# Replacements in a minibinder against a YhgA-like domain protein

Target sequence: MRGSKEKDITQKALEMYNDVFADIINVLLFNGESVVTEDSLTDVLQESILKIDGRIRAQYRDIAKYWYNSKIKLSMFGLENQTKPEKLMPLRIFGYDGAEYVRQAKKENSKEARYPVITLVLYFGYNGRWSHPTNLLELLDIDKRIKPYVNDFKMNLFEIAYLDREKIDICSRVTFGYSQIICIRCV

Starting binder sequence: MEETEEQRRRREQAERLQALILRIMGFMFEAEVVRRGLGPEEVAENFKDNMREVMPVLEAVERRFQ

Structure prediction before any mutation:
Amino acid sequence: MRGSKEKDITQKALEMYNDVFADIINVLLFNGESVVTEDSLTDVLQESILKIDGRIRAQYRDIAKYWYNSKIKLSMFGLENQTKPEKLMPLRIFGYDGAEYVRQAKKENSKEARYPVITLVLYFGYNGRWSHPTNLLELLDIDKRIKPYVNDFKMNLFEIAYLDREKIDICSRVTFGYSQIICIRCV
Amino acid sequence: MEETEEQRRRREQAERLQALILRIMGFMFEAEVVRRGLGPEEVAENFKDNMREVMPVLEAVERRFQ
Repeated sequence: MRGSKEKDITQKALEMYNDVFADIINVLLFNGESVVTEDSLTDVLQESILKIDGRIRAQYRDIAKYWYNSKIKLSMFGLENQTKPEKLMPLRIFGYDGAEYVRQAKKENSKEARYPVITLVLYFGYNGRWSHPTNLLELLDIDKRIKPYVNDFKMNLFEIAYLDREKIDICSRVTFGYSQIICIRCV
Repeated sequence: MEETEEQRRRREQAERLQALILRIMGFMFEAEVVRRGLGPEEVAENFKDNMREVMPVLEAVERRFQ
């Protein structure tokens, strides 16, 4: 059973980065406050694979973790990286989050409490800000008579190259920059 | 010729933003290597691809704070 030992090593390696994941969430969502701690995070199994054109592609965000308070699962956080704006990104994120909610609704999971899914879109583009809608409603051609019944979906976009000075100052108080440069050199 | 306090503040903010970008993208790179189980040759190629993506971002940040 070769998978058991490799899973243990892979799990430990991913848990080494829980501090970085927590820092990203705390900086972007919580003004640098330590709301999420590294020991409150566990990995999400990312085995959903969508085959496209005969190639295997991940159907999921780039990385995701569960956030706990003691034994209670408070949310699932996902990170999705983008270097170019995409017009239909709100639909893609809606699909990701929807698939997780469908998974939570399955009979084999019926005793598990439902929890929210929060996907962050991290935009690293530098040739201008995100140039497409961030809300589902802005993508749709909606007749005014039915508009009150159409539900929206807003994706959580963070334009990393354009963070304001307050956010940059908050980042400087986190243990930023230390381990990742070292990890790149070690690899 | 001498750097003003305003210029120093801008340079320091640019450096902090660049460090944040490196930390996040470095994290993504490491997570990808582990998740995919990349071997040494694949790691080297992946690193080159990631550096091609990150270096222009760092340069653009530097320009915006000059």

The target is a putative transposase from Lachnospiraceae, a YhgA-like domain-containing protein. Its site combines a hydrophobic helical surface (Tyr17, Val20, Phe21, Ile24), strand residues such as Ile63, and loop residues including Phe124, Tyr126 and Ile160. At one end, target Arg165 and Asp169 place opposite charges beside Ile168.

The 66-residue binder makes most of its contacts through helix 1, while helix 2 rests against target Tyr126 and Tyr162. All structures and binding outcomes here are computed, not measured. Each trial modifies the reference, which is the best design up to that point.

## Trial 1: A19P and M28F

With A19P and M28F, the binder is predicted to bind more loosely than the starting reference. In helix 1, Ala19 has no stable target contact and Met28 only grazes target Asn81. The variant cannot be placed reliably. Proline disrupts helical hydrogen bonding, so it is a plausible cause, although the two effects are not separated.

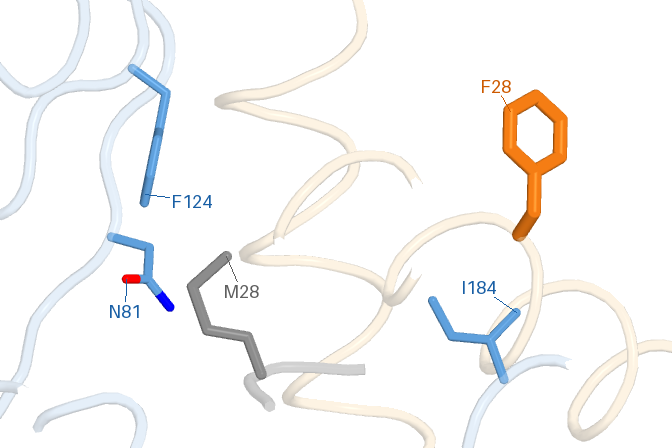
M28F overlaid on the reference pose, with the old side chain in gray, the new one in orange and target Asn81, Phe124 and Ile184 in blue. Each close-up shows one of several predicted models, with close polar atoms joined by dashes; only those that persist from model to model count as bonds in the text.

## Trial 2: V61I and R64L

The V61I/R64L variant looks like a worse binder than the reference in the prediction. In helix 2, Val61 brushes target Ala161 and Arg64 lies against target Tyr162. The new contacts are uncertain, but leucine may lack the reach and polarity that suit arginine to this loop.

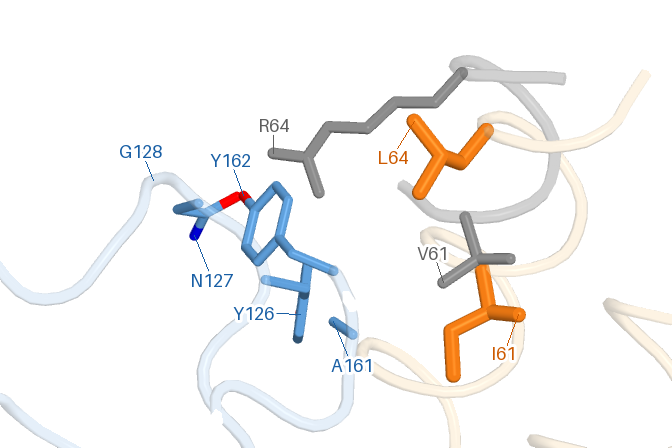
R64L and V61I near target Tyr126, Ala161 and Tyr162.

## Trial 3: Q18W and F27I

Adding Q18W and F27I is expected to weaken binding. Binder Gln18 has no consistent partner, whereas Phe27 sits among target Tyr17, Val20, Phe21, Ile24 and Ile63. No dependable pose emerges. The β-branched isoleucine may fit this hydrophobic patch poorly, though the bulky tryptophan could also contribute.

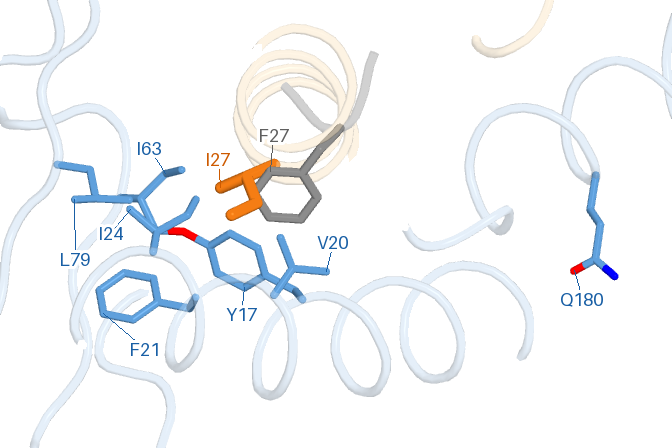
F27I among target Tyr17, Val20, Phe21, Ile24 and Ile63.

## Trial 4: Q13D and N50H

With Q13D and N50H, the binder is predicted to bind more tightly. Gln13, early in helix 1, simply rests against target Arg165. Asp13 forms a salt bridge with that arginine and touches target Ile168, although it lies near the like charge of Asp169. In helix 2, His50 hydrogen-bonds to target Tyr60, where Asn50 had no stable contact.

The pose also shifts, bringing binder Glu30 against target Ser179 and Ile182, and binder Ala31 against target Ile63. The gain may reflect the new polar pairs, the shift or both. Both replacements are carried forward.

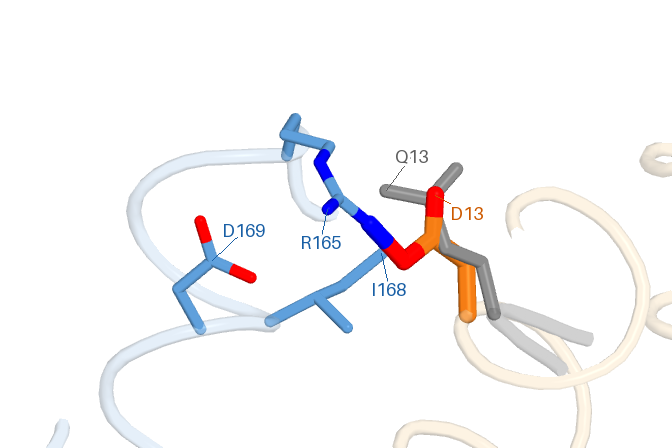
Q13D beside target Arg165, Ile168 and Asp169.

## Trial 5: F27L and M28F

The F27L/M28F variant is modelled as a better binder than the reference. Leu27 keeps the partners of Phe27 except target Ile24. Met28, in the shifted pose, meets target Tyr60, Ile63, Leu79 and Asn81; Phe28 gives up Tyr60 but adds Asp62, Glu80 and Leu122. Binder Val34 loses its contact with target Ala13.

The broad ring plausibly covers the target's strands better than methionine does, perhaps helped by a smaller neighbor. The result also points toward proline as the problem in trial 1, although the background differs. Both replacements join the reference.

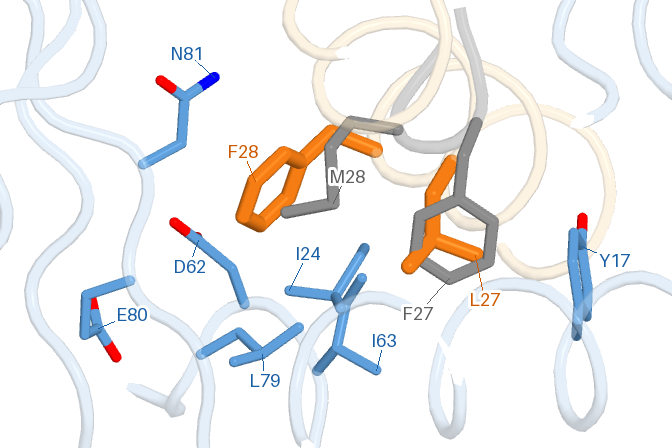
F27L and M28F with target Tyr17, Ile24, Ile63, Leu79 and Asn81.

## Trial 6: D13L and L17F

Adding D13L and L17F is expected to make binding much weaker. Leucine cannot keep the salt bridge from binder Asp13 to target Arg165. Binder Leu17 fits among target Ile160, Ala161, Leu163 and Ile168, where a ring may be too large. The variant has no reliable pose, so both explanations are inferences.

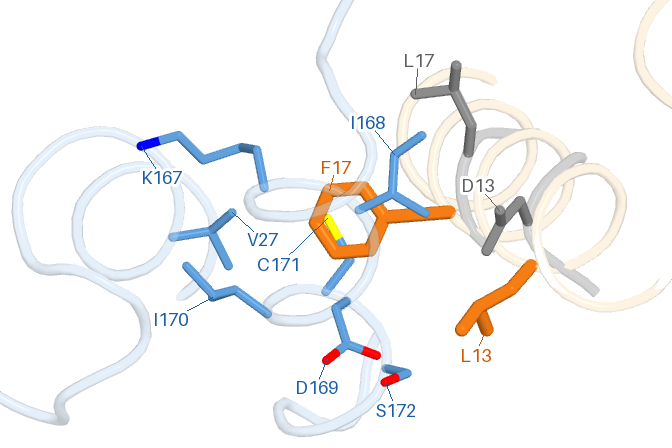
L17F and D13L overlaid on the reference pose, near target Ile168, Asp169 and Cys171.

## Trial 7: R23N and E53Y

With R23N and E53Y, predicted binding is tighter. Binder Arg23 contacts target Val20, forms a salt bridge with Asp23 and hydrogen-bonds to the Thr175 backbone. The shorter Asn23 gives up both polar links and lies against target Val20 and Phe176. In helix 2, Tyr53 settles onto target Thr83, which Glu53 hardly reaches.

Elsewhere, binder Ile24 gains target Leu122 and binder Leu27 loses target Val20. Closer packing against the loops may outweigh the lost salt bridge, but neither replacement can be credited alone. Both are carried forward.

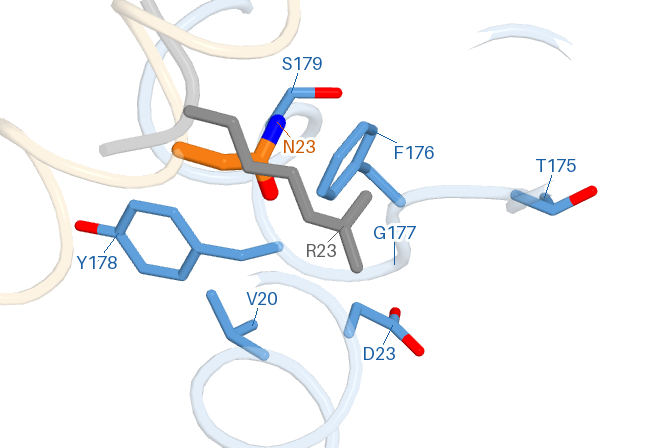
R23N with target Val20, Asp23, Thr175 and Phe176.

## Trial 8: D13Q and N23E

The D13Q/N23E variant looks like a far worse binder in the prediction, and its placement is uncertain. Restoring Gln13 removes the charge pairing with target Arg165. The starting design tolerates that glutamine, which suggests that Glu23 adds a penalty by bringing negative charge toward target Val20, Phe176 and Asp23.

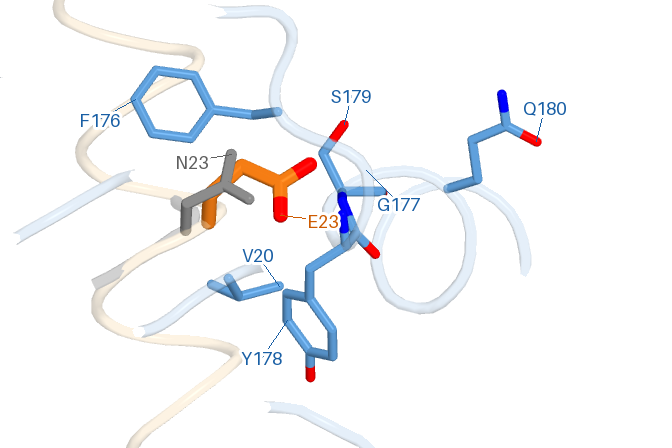
N23E overlaid on the reference pose, near target Val20 and Phe176.

## Trial 9: I21E and P56V

Adding I21E and P56V is expected to weaken binding greatly. Binder Ile21 contacts target Ile160, and Pro56 in helix 2 leans on target Tyr126. No trustworthy complex is obtained. Burying a carboxylate against isoleucine would probably be costly, and valine may also disturb the fit at the tyrosine.

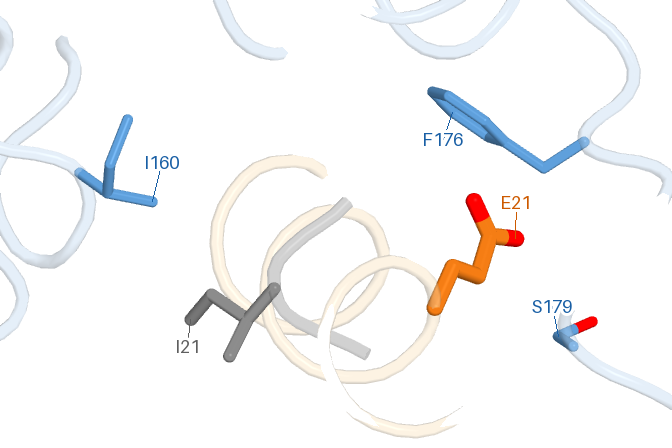
I21E overlaid on the reference pose, near target Ile160 and Phe176.

## Trial 10: H50V and V57Y

With H50V and V57Y, the binder is predicted to bind far more loosely. His50 no longer holds a stable contact in this reference, while Val57 is part of the helix 2 surface against target Tyr126. Tyrosine may overcrowd that surface, but the variant's pose is too uncertain to confirm this.

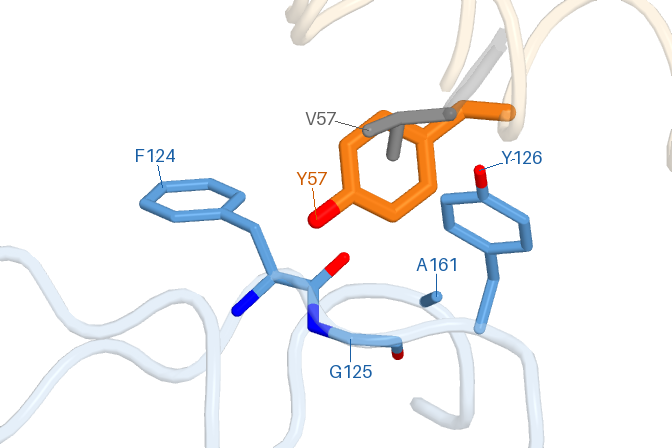
V57Y overlaid on the reference pose, near target Phe124 and Tyr126.

## Trial 11: R16I and R64M

The R16I/R64M variant is modelled as a much worse binder. Binder Arg16 pairs with target Asp169 and lies along Ile168 and Ser172. Binder Arg64 now hydrogen-bonds to the target backbone at Ala161 and Leu163, besides touching Tyr162. The new contacts are unresolved, but neither nonpolar side chain can supply these polar links, which likely explains the loss.

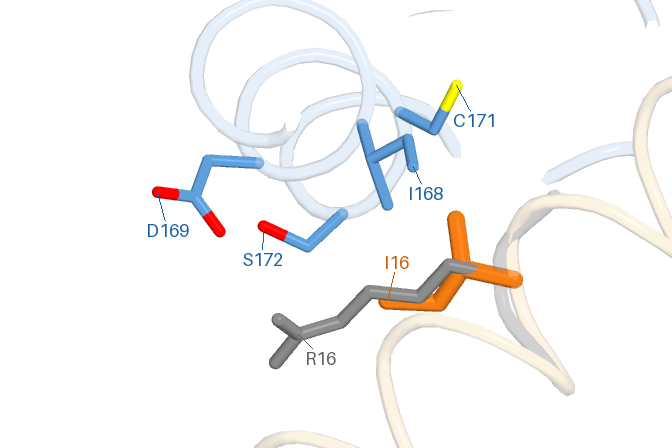
R16I overlaid on the reference pose, near target Ile168, Asp169 and Ser172.

## Trial 12: L17Y and R63V

Adding L17Y and R63V makes computed binding much weaker and leaves the pose undefined. Binder Leu17 nestles among target Ile160, Leu163 and Ile168, whereas Arg63 only skims target Tyr126. The likelier cause is therefore tyrosine, which brings bulk and a hydroxyl into an aliphatic patch.

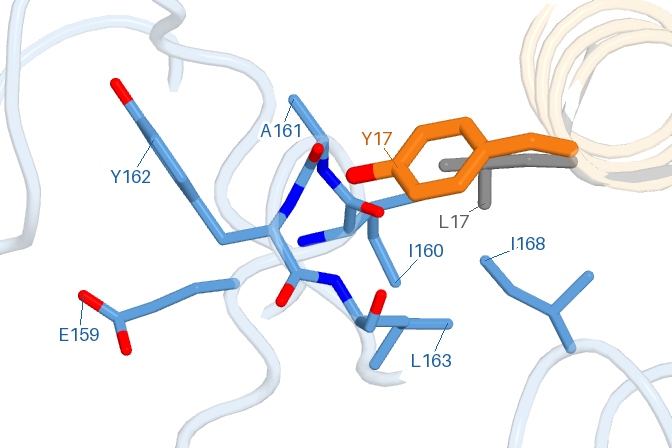
L17Y overlaid on the reference pose, near target Ile160, Leu163 and Ile168.

## Trial 13: L17F and L20F

With L17F and L20F, predicted binding is far looser. Binder Leu20 meets target Cys171 and Phe176, one helical turn from the Leu17 patch. Both replacements preserve hydrophobicity, yet no convincing pose results, which suggests that size and shape matter. All three variants with a ring at position 17 fare badly, though each carries a second change.

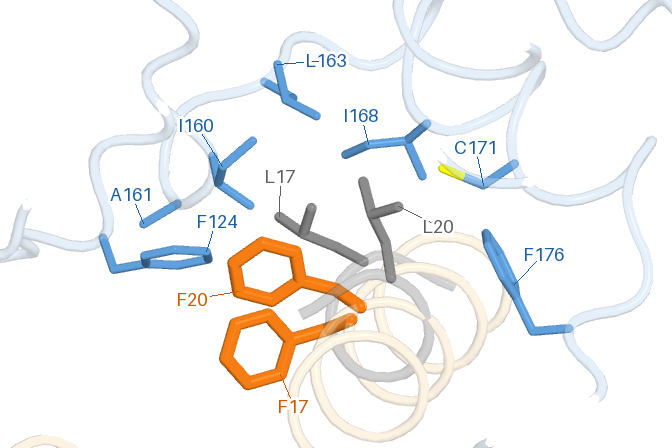
L17F and L20F overlaid on the reference pose, near target Ile160, Ile168, Cys171 and Phe176.

## Trial 14: N23V and F65D

The N23V/F65D variant looks like a much poorer binder in the model, with no settled placement. Phe65, at the end of helix 2, covers target Ile168, a role for which aspartate is probably unsuited. Valine may also fit less well than binder Asn23 against target Val20 and Phe176.

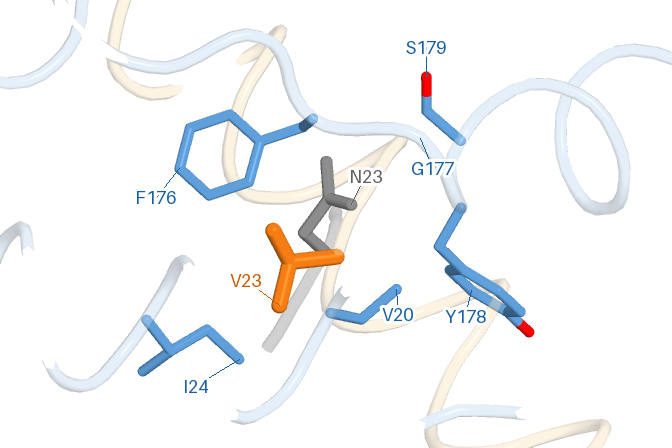
N23V overlaid on the reference pose, near target Val20, Ile24 and Phe176.

## Trial 15: F28D and R63H

Adding F28D and R63H is expected to weaken binding sharply. Binder Phe28 spans target Asp62, Ile63, Leu79, Glu80, Asn81 and Leu122, while binder Arg63 is peripheral. The variant cannot be positioned with confidence. Aspartate presumably forfeits the ring's packing and places negative charge near two acidic target residues.

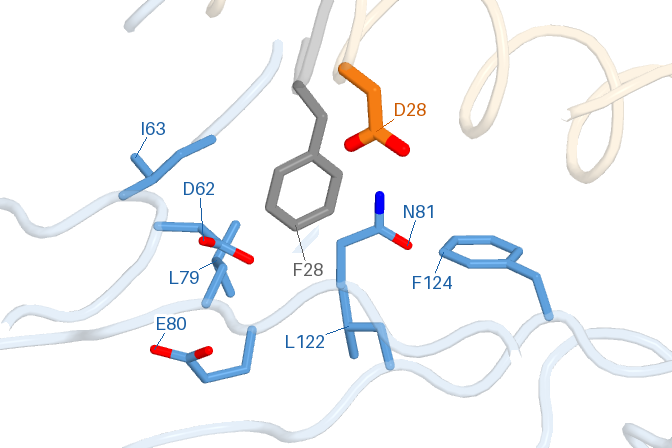
F28D overlaid on the reference pose, near target Asp62, Ile63, Leu79 and Glu80.

## Trial 16: A31Y and R36K

With A31Y and R36K, the binder is predicted to hold the target far more loosely. Late in helix 1, Ala31 sits against target Ile63 and Arg36 has no regular partner. The new geometry is uncertain, but a lack of room for tyrosine seems a likelier cause than the conservative change to lysine.

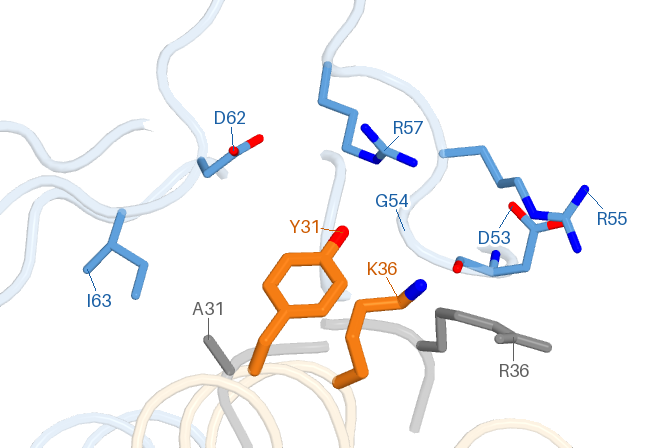
A31Y and R36K overlaid on the reference pose, near target Arg55, Asp62 and Ile63.

## Trial 17: G26N and F29H

The G26N/F29H variant is modelled as a far worse binder. Binder Gly26 makes a backbone hydrogen bond to target Tyr178, whereas Asn26 only rests against that residue. The pose shifts, and binder Leu17 loses target Ile160. Neither Phe29 nor His29 consistently touches the target. A side chain at position 26 may displace helix 1, although His29 could also affect the binder's own fold.

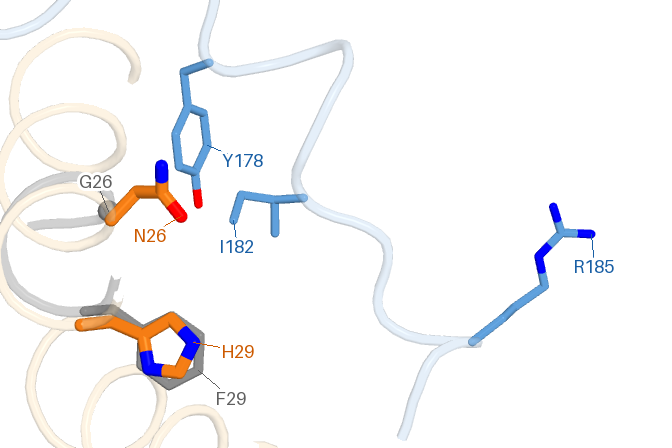
G26N and F29H with target Tyr178, Ile182 and Arg185.

## Trial 18: R10M and V61E

Adding R10M and V61E is expected to make binding much weaker. Binder Arg10 lies near the like charge of target Arg165, so its removal might seem helpful, and Val61 has no stable contact in this reference. The variant yields no reliable pose, and the contacts do not explain the loss.

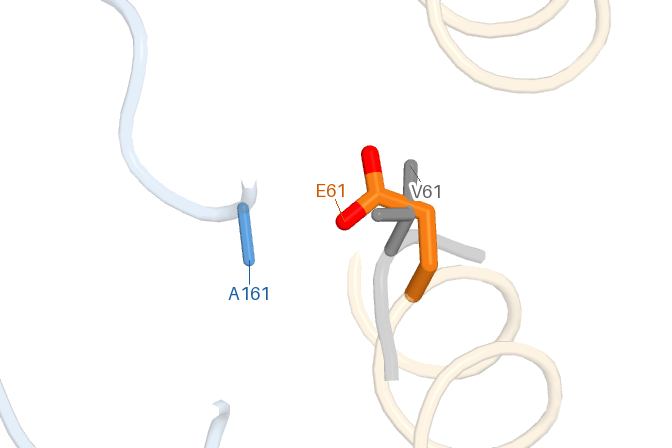
V61E overlaid on the reference pose, near target Ala161.

## The resulting design and what the target favors

The best design is the trial 7 variant, which carries Q13D, R23N, F27L, M28F, N50H and E53Y. It is predicted to bind far better than the start, and its interface is modelled with confidence.

Final binder sequence: MEETEEQRRRREDAERLQALILNIMGLFFEAEVVRRGLGPEEVAENFKDHMRYVMPVLEAVERRFQ

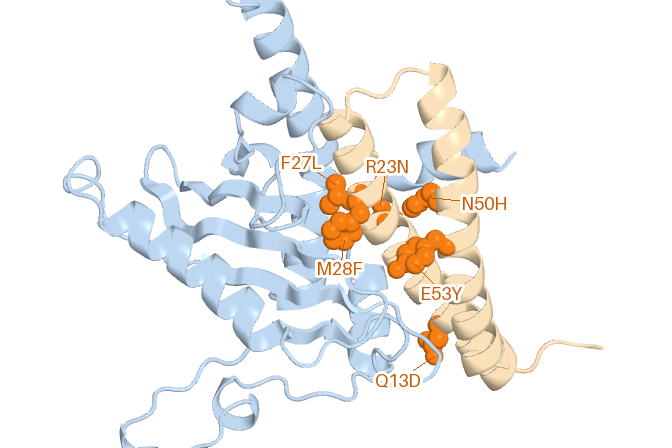
The whole final complex, with the target in pale blue, the binder in pale orange and side chains that differ from the start as orange spheres.

The predictions favor a closely fitted hydrophobic face on binder helix 1. It has aliphatic side chains at positions 17, 20, 21, 24 and 27, and phenylalanine at 28 across the target's strands. Small residues appear to suit the close approaches, with Gly26 at target Tyr178 and Ala31 at target Ile63, while a compact, neutral Asn23 lies beside target Phe176.

Around this face, the favored designs pair binder Asp13 with target Arg165, Arg16 with target Asp169, and Glu30 with target Tyr17 and Arg185. Helix 2 supplies Tyr53 for target Thr83, compact residues at 56, 57 and 60 for target Tyr126, Arg64 for the backbone around target Tyr162, and Phe65 for target Ile168.

The predictions disfavor variants with proline within helix 1, rings at binder positions 17, 20, 31 or 57, acids at 21, 23, 28 or 65, or loss of the charges at 13, 16 and 64. Because every trial changes two residues, these single-position preferences remain inferences.